Client: How does a nanobody grip a surface that mixes greasy methionines and exposed backbone with charged arginines? That is the problem at this site on a META domain-containing protein from Ideonella.

The target sequence is: MEHRPLRGTYWKVVELGGAKVAVSDRVQEPHLNFSASELRVSGSSGCNRLMGSFEHQGAALKFGPLAGTRMACLEPALASQEQQIFTQLQRVRSYRIHGDDLALLDATGQVSLKLQSVMLR

The starting nanobody is: QVQLQESGGGLVQAGGSLRLSCAASGSNFSELAIGWYRQAPGKQRELVAVIFEDMTYYADSVKGRFTISRDNAKNTVYLQMDSLRPEDTAVYYCNAYVGLIGGPDYWGQGTQVTVSS

Here is the predicted structure of the unmutated complex.
Amino acid sequence: MEHRPLRGTYWKVVELGGAKVAVSDRVQEPHLNFSASELRVSGSSGCNRLMGSFEHQGAALKFGPLAGTRMACLEPALASQEQQIFTQLQRVRSYRIHGDDLALLDATGQVSLKLQSVMLR
Amino acid sequence: QVQLQESGGGLVQAGGSLRLSCAASGSNFSELAIGWYRQAPGKQRELVAVIFEDMTYYADSVKGRFTISRDNAKNTVYLQMDSLRPEDTAVYYCNAYVGLIGGPDYWGQGTQVTVSS
């Protein structure tokens, strides 16, 4: 089975804490990109862009400081989801990839976020 | 607690340039994400640019014309605005943010930029 690389892949967020991510045409889909060349992460929480750093060694993965843009998030469900994305990212300590699926795991090994690769061909 | 003071606004001809400054007072300047936002009359406030550490992000409408930079020794962020257009007319606000979650954000009072034809 071929697994997607963590870095250089567009990762769409599909689940947070076991619940599917809400989608709206008015905002960007939540996603992460781990740079192939630098220890930089970028993406979207939906209403806002996010950027920051990460540490990566084997399966160990930890986000450094993250910053986001400060655009208003007018839909309460999307605002709550944005907050949860930021909270869960700070808890991540490792990851697993199986095919096109990425799981970001907390210190106890439980899934904080599930993501799916979107490949451009 | 962070206090922000914008300067550098004014009236300029289309095609001209302005440099906005956002001076931050308080501790931990290097830890802040600092950005410029603008609001034209009757419109929602929109992102212009953000700088965090060595990372920058620009709105598509200003890419290639505006440059954000920071000088940690002076606790100041700059917005260099080149090739100005009448559509850039707005009040420009500096914003500083500590982390993603839990901390307050801080806004300056705003500085008017007016671009005439």

Consultant: It has to cover nonpolar patches while giving polar groups suitable partners. All structures and binding effects here are computed, not measured. Numbering runs sequentially along each chain, not by an antibody scheme.

Initially, the binder's CDR2 loop lies over target Met51 and Arg40, while CDR3 reaches target Arg70 and the helix bearing Phe86. Framework residues Tyr37 and Leu47 meet the target's 69–71 loop. Every swap is in the binder, and each candidate is compared with the baseline, the best design so far.

Client: What happens to binding with Asn95Tyr and Asp105Ser?

Consultant: It is predicted to go down. In CDR3, Asn95 grazes target Arg70 and Asp105 forms a salt bridge with it. The candidate has no reliable pose. Losing the charge or adding a bulky ring could be responsible.

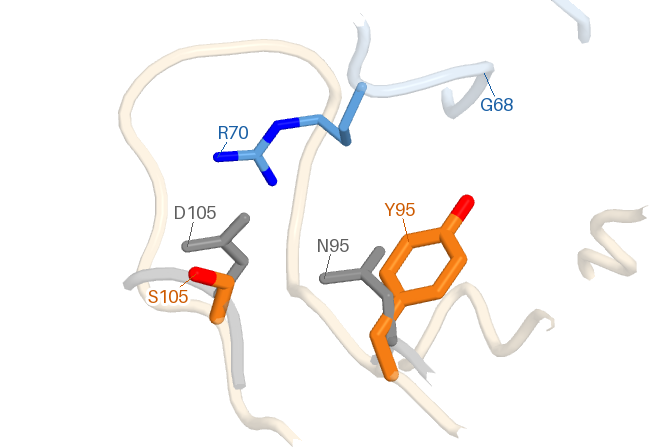
Asn95Tyr and Asp105Ser near target Gly68 and Arg70, with old side chains gray, new ones orange and target residues blue. Each close-up shows one of several predicted models, with close polar atoms joined by dashes; a bond that most other predictions lack is treated as absent in the text.

Client: If we make Gly99Ser, do we lose affinity?

Consultant: No, predicted affinity is about the same. Gly99 in CDR3 only brushes target Leu66, and serine finds no lasting partner. Neighboring contacts shift without apparent benefit, so the baseline stays.

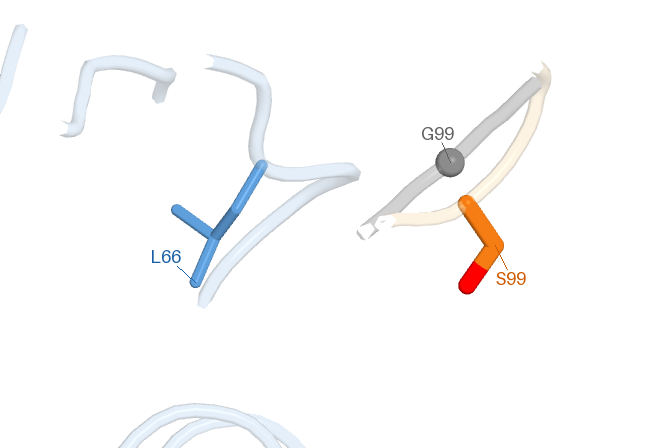
Gly99Ser beside target Leu66.

Client: Is binding enhanced by Phe52His, Tyr97Gln and Asp105Lys?

Consultant: No, it is predicted to be greatly diminished. Binder Phe52 covers target Met51 and the Pro65–Ala67 stretch, while Tyr97 hydrogen-bonds to target Arg70. Lysine would put a positive charge where Asp105 pairs with that arginine. Repulsion is plausible, but the pose is uncertain and the swaps cannot be separated.

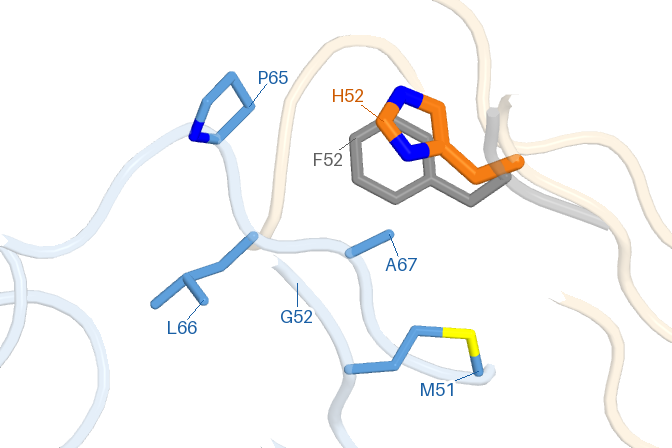
Phe52His, laid onto the earlier design's pose, near target Met51, Pro65, Leu66 and Ala67.

Client: Is Phe52Met alone a neutral change for binding?

Consultant: No, it is predicted to be detrimental, and no dependable pose emerges. Methionine is still hydrophobic, but a flexible chain probably cannot replace the broad ring lying between target Met51 and Pro65.

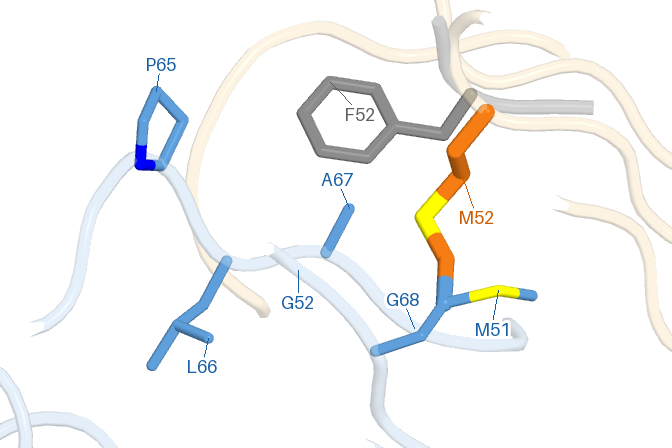
Phe52Met among target Met51, Gly52 and the Pro65–Gly68 loop.

Client: What happens to binding with Asn95His?

Consultant: It likely stays put. Histidine rests against target Arg70 more fully than asparagine does, but the added contact brings no clear predicted gain. We keep the baseline.

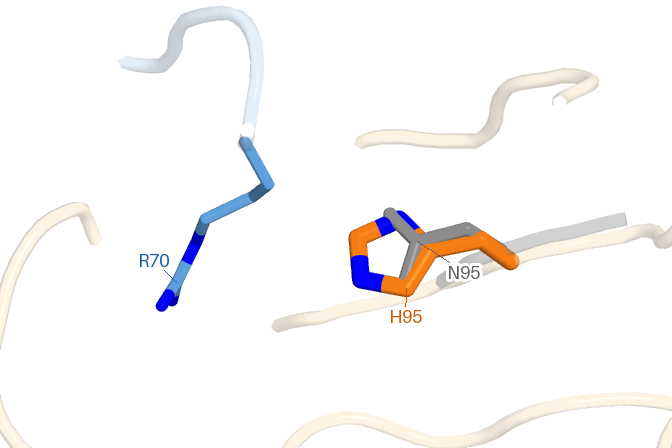
Asn95His beside target Arg70.

Client: If we make Ala33Met, Glu53Leu and Leu100Val, do we lose affinity?

Consultant: No, we gain predicted affinity, and this becomes the baseline. In CDR1, Ala33 hardly reaches target Ala67, whereas methionine extends across Met51, Ala67 and Gly68. In CDR2, position 53 trades a faint touch on target Pro65 for leucine lying against Arg40, whose side chain has a nonpolar stem. In CDR3, valine gives up leucine's hold on target Leu66, Ala67 and Phe86, only skimming Phe86 and Gln90. The new packing may outweigh that loss, though no single swap can take the credit.

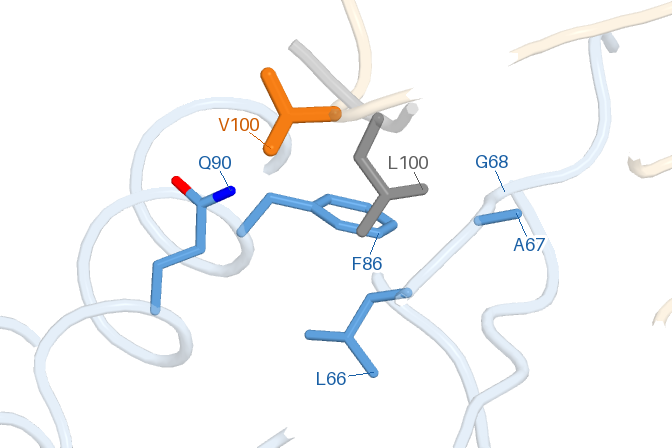
Leu100Val near target Leu66, Ala67, Phe86 and Gln90.

Client: Is binding enhanced by Phe52Tyr?

Consultant: Yes, it is predicted to be enhanced, and we carry it forward. The ring still covers target Met51, Gly52 and Ala67. It loses contact with Leu66 but now hydrogen-bonds to the backbone of Pro65. Tyrosine probably suits this spot because it adds a polar anchor to an aromatic face.

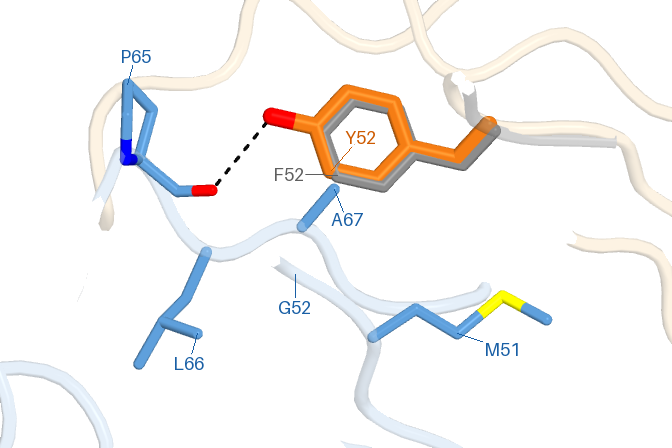
Phe52Tyr beside target Met51, Gly52, Pro65 and Ala67.

Client: Are Met33Leu, Asp54Thr and Asp105Gln together neutral for binding?

Consultant: No, they are predicted to be severely detrimental. Met33 spans target Met51 and Ala67–Thr69, which shorter, branched leucine may not manage. Asp54 sits near the like charge of target Glu38 but forms a salt bridge with Arg40. Neutralizing it and Asp105 removes both arginines' charged partners. With no trustworthy pose, these remain possible causes.

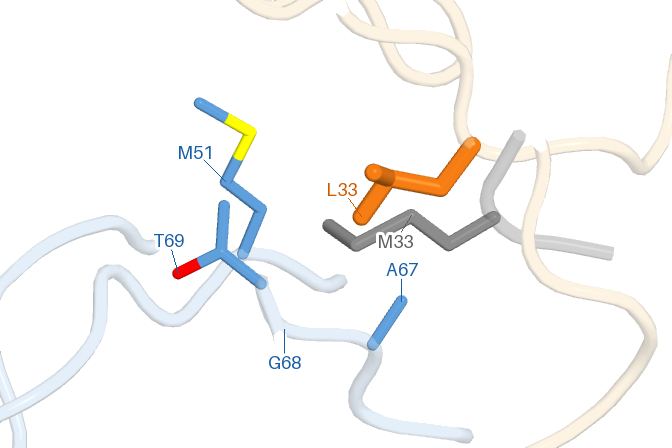
Met33Leu near target Met51, Ala67, Gly68 and Thr69.

Client: What happens to binding with Leu53Met, Gly99Arg and Asp105Leu?

Consultant: It likely goes down. Methionine only grazes target Arg40, where leucine sits snugly, and the new arginine merely brushes target Leu66 and Ala67. Leu105 still touches target Arg70 but cannot form a salt bridge. The candidate seems to surrender useful interactions for little return.

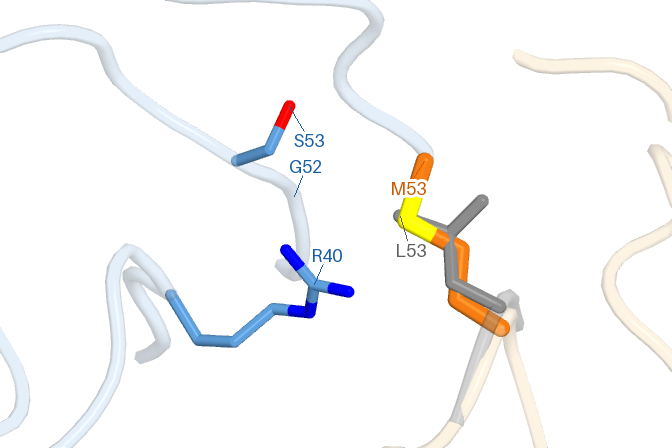
Leu53Met near target Arg40, Gly52 and Ser53.

Client: If we make Met55Glu and Tyr57Gln, do we lose affinity?

Consultant: Yes, predicted affinity falls sharply, and the pose becomes uncertain. In CDR2, Met55 lies against target Arg40, Ser42 and Met51, and Tyr57 against Arg49 and Met51. Glutamate might look attractive near an arginine, but these polar replacements probably make a poor cover for the target's methionine.

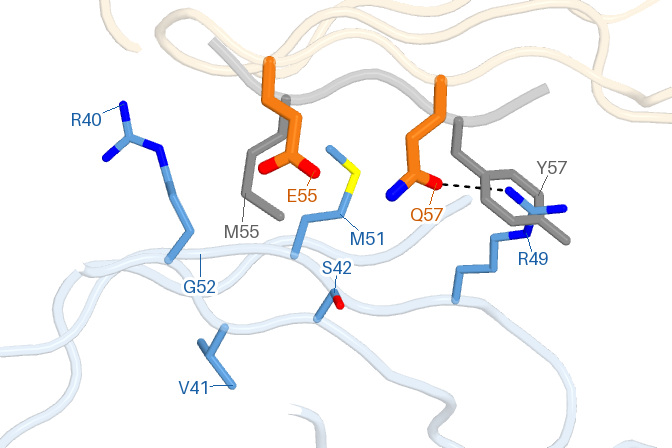
Met55Glu and Tyr57Gln near target Arg40, Ser42, Arg49 and Met51.

Client: Is binding enhanced by Val98Ala?

Consultant: No, it is essentially unaltered in the prediction. Neither side chain at this CDR3 position keeps steady contact with the target, although binder Val50 slips off target Met51. The baseline retains Val98.

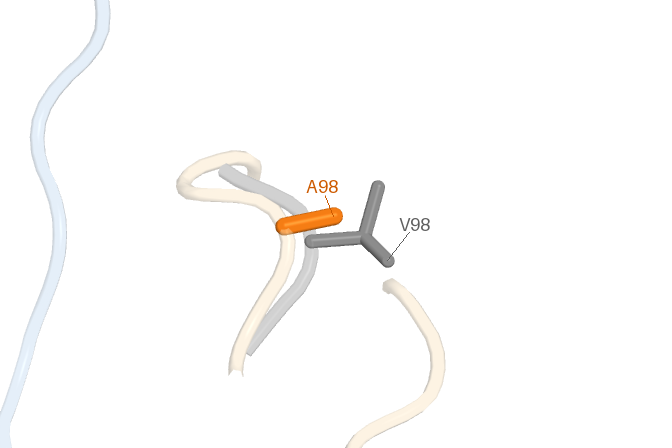
Val98Ala, with no target residue close enough to be drawn.

Client: Are Gly99Leu and Ile101Phe neutral for binding?

Consultant: No, they are predicted to be strongly detrimental. Leucine reaches target Pro65, and phenylalanine adds target Glu82 to isoleucine's contacts with Gln83 and Phe86. Those gains do not explain the result. Extra bulk, or the loss of glycine's flexibility, may strain CDR3.

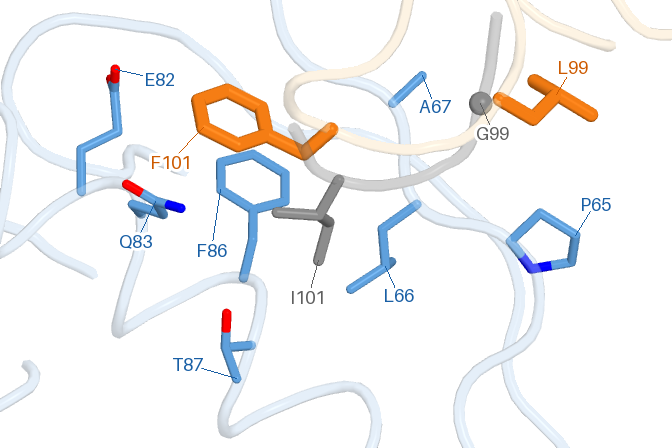
Gly99Leu and Ile101Phe near target Pro65, Glu82, Gln83 and Phe86.

Client: What happens to binding with Tyr57Gln and Asp105Glu?

Consultant: It likely goes down a long way. Yet glutamine still meets target Arg49 and Met51, and glutamate preserves the salt bridge to Arg70, so the contacts offer little explanation. Glutamine may cover the surface less well than a ring, or the longer acid may fit less comfortably.

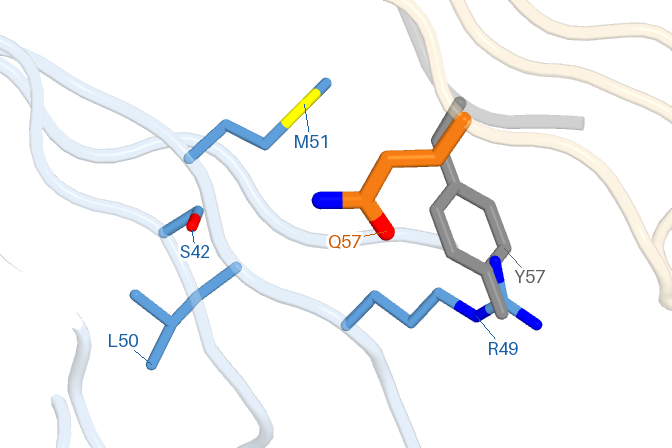
Tyr57Gln near target Ser42, Arg49, Leu50 and Met51.

Client: If we make Val50Gly, do we lose affinity?

Consultant: Yes, predicted affinity falls. Val50 in CDR2 nestles against target Met51 and Thr69, while glycine makes no stable contact. Removing that small hydrophobic side chain probably leaves a gap in the interface.

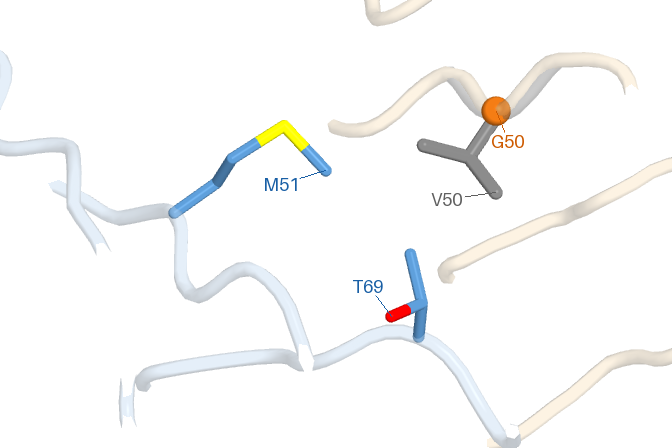
Val50Gly beside target Met51 and Thr69.

Client: Is binding enhanced by Tyr52Ser and Tyr57Ile?

Consultant: No, it is predicted to be much diminished, with no convincing pose. Both rings that flank target Met51 are gone. Serine keeps a hydroxyl but is probably too short to reach the Pro65 backbone, and isoleucine offers no flat face to target Arg49.

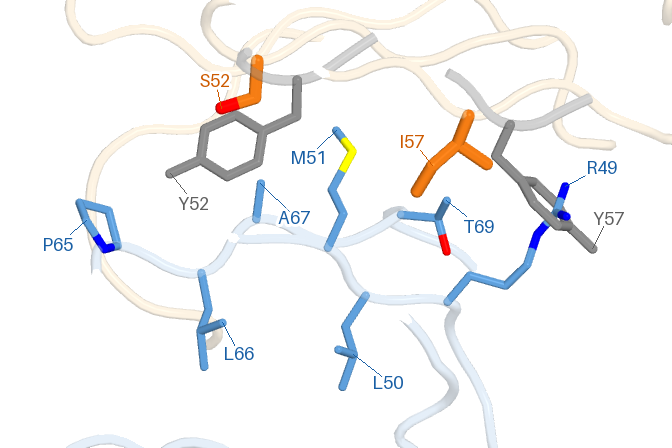
Tyr52Ser and Tyr57Ile near target Arg49, Met51, Pro65 and Ala67.

Client: Are Asn95His and Tyr97Ile neutral for binding?

Consultant: No, they are predicted to be beneficial, and both enter the baseline. Position 95 rests against target Arg70 before and after. Tyr97 presses against target Ala67 and Arg70, whereas isoleucine only skims those and Gly68, so added contact is not the explanation. Histidine alone was neutral in an earlier design, which suggests that isoleucine, or the pairing, lets CDR3 settle better.

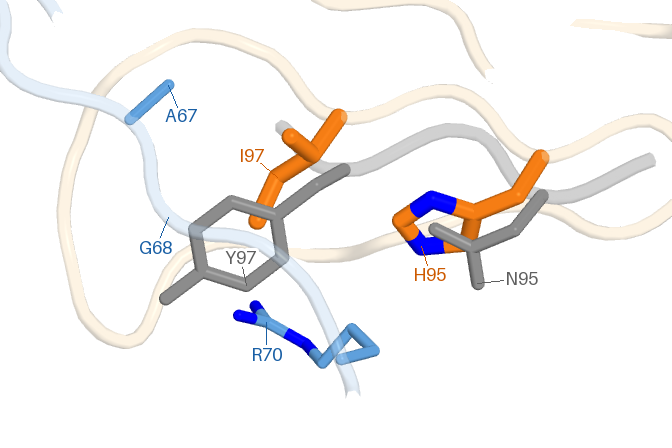
Asn95His and Tyr97Ile near target Ala67, Gly68 and Arg70.

Client: What happens to binding with Val98Ala on this baseline?

Consultant: It likely goes up, and we keep it. Alanine lightly touches target Ala67, where valine has no steady contact, and binder Ile101 gains contact with target Gln90. The same swap was neutral before, so its value appears to depend on its neighbors, perhaps through the shape of the loop.

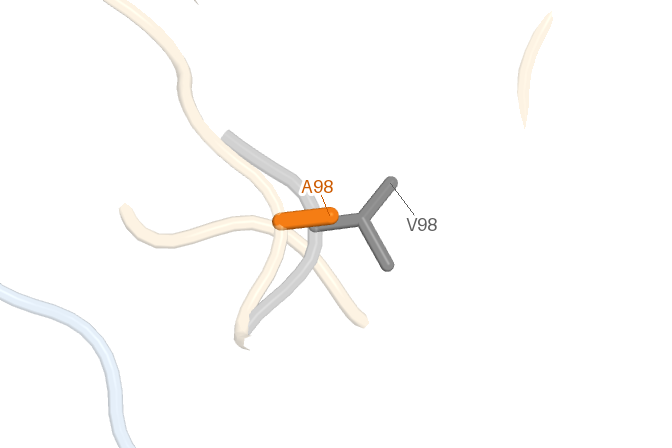
Val98Ala, with no target residue near enough to appear.

Client: If we make Tyr57Pro, do we lose affinity?

Consultant: Yes, predicted affinity falls. Proline keeps contact with target Met51 but loses Arg49. Binder Tyr58 gains a backbone hydrogen bond to that arginine, while binder Met33 and Ile101 each lose some contact. The new bond apparently cannot compensate for the missing aromatic ring and looser fit.

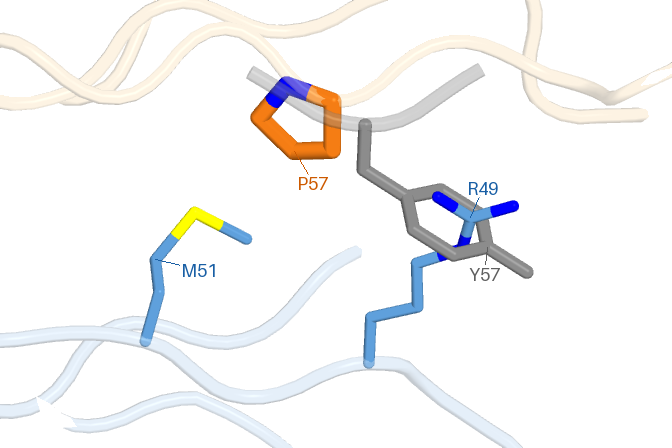
Tyr57Pro beside target Arg49 and Met51.

Client: Is binding enhanced by Tyr52His and Leu53Val?

Consultant: No, it is predicted to be diminished. Histidine holds only target Met51, giving up Gly52, Ala67 and the hydrogen bond to Pro65. Valine keeps target Arg40 but loses Gly52. Binder Ile101 gains a backbone hydrogen bond with target Leu66, yet binder Val50 and Tyr57 both leave Met51. The smaller side chains seem to loosen CDR2's grip.

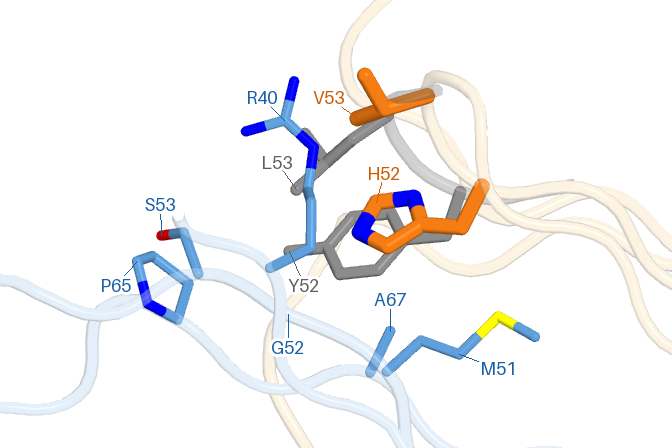
Tyr52His and Leu53Val near target Arg40, Met51, Gly52, Pro65 and Ala67.

Client: Which design comes out best overall?

Consultant: The one carrying Ala33Met, Phe52Tyr, Glu53Leu, Asn95His, Tyr97Ile, Val98Ala and Leu100Val. It is predicted to bind far better than the start, and its interface is modelled with confidence.

Its sequence is: QVQLQESGGGLVQAGGSLRLSCAASGSNFSELMIGWYRQAPGKQRELVAVIYLDMTYYADSVKGRFTISRDNAKNTVYLQMDSLRPEDTAVYYCHAIAGVIGGPDYWGQGTQVTVSS

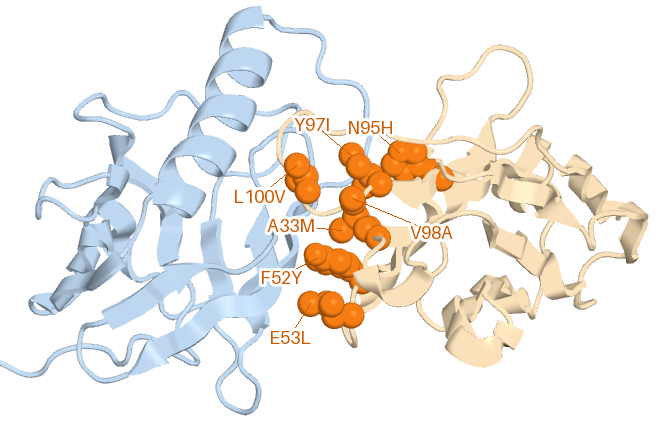
The final complex, with the target pale blue, the binder pale orange and side chains that differ from the start as orange spheres.

Client: So what does this target want from a binder?

Consultant: The predictions favor a close, largely hydrophobic cover around target Met51, supplied by binder Met33, Val50, Tyr52, Met55 and Tyr57. Single swaps give the clearest support to tyrosine at 52, with its ring and backbone hydrogen bond, valine at 50, and tyrosine at 57, which also meets target Arg49. Framework Tyr37 and Leu47 hold the target's 69–71 loop, though neither is varied here.

Around the target's arginines, the predictions favor packing combined with a complementary charge. Binder Leu53 and Asp54 meet Arg40, while His95, Trp107 and Asp105 meet Arg70. Every candidate that replaces either aspartate fares worse, even with glutamate at 105, but each also carries other swaps.

In CDR3, they favor modest side chains, with Ile97, Ala98 and Val100 working in combination and Ile101 reaching the target's helix. They argue against stripping the rings or hydrophobic cover from CDR2, removing the acids, or enlarging positions 99 and 101 together, even when that adds contacts.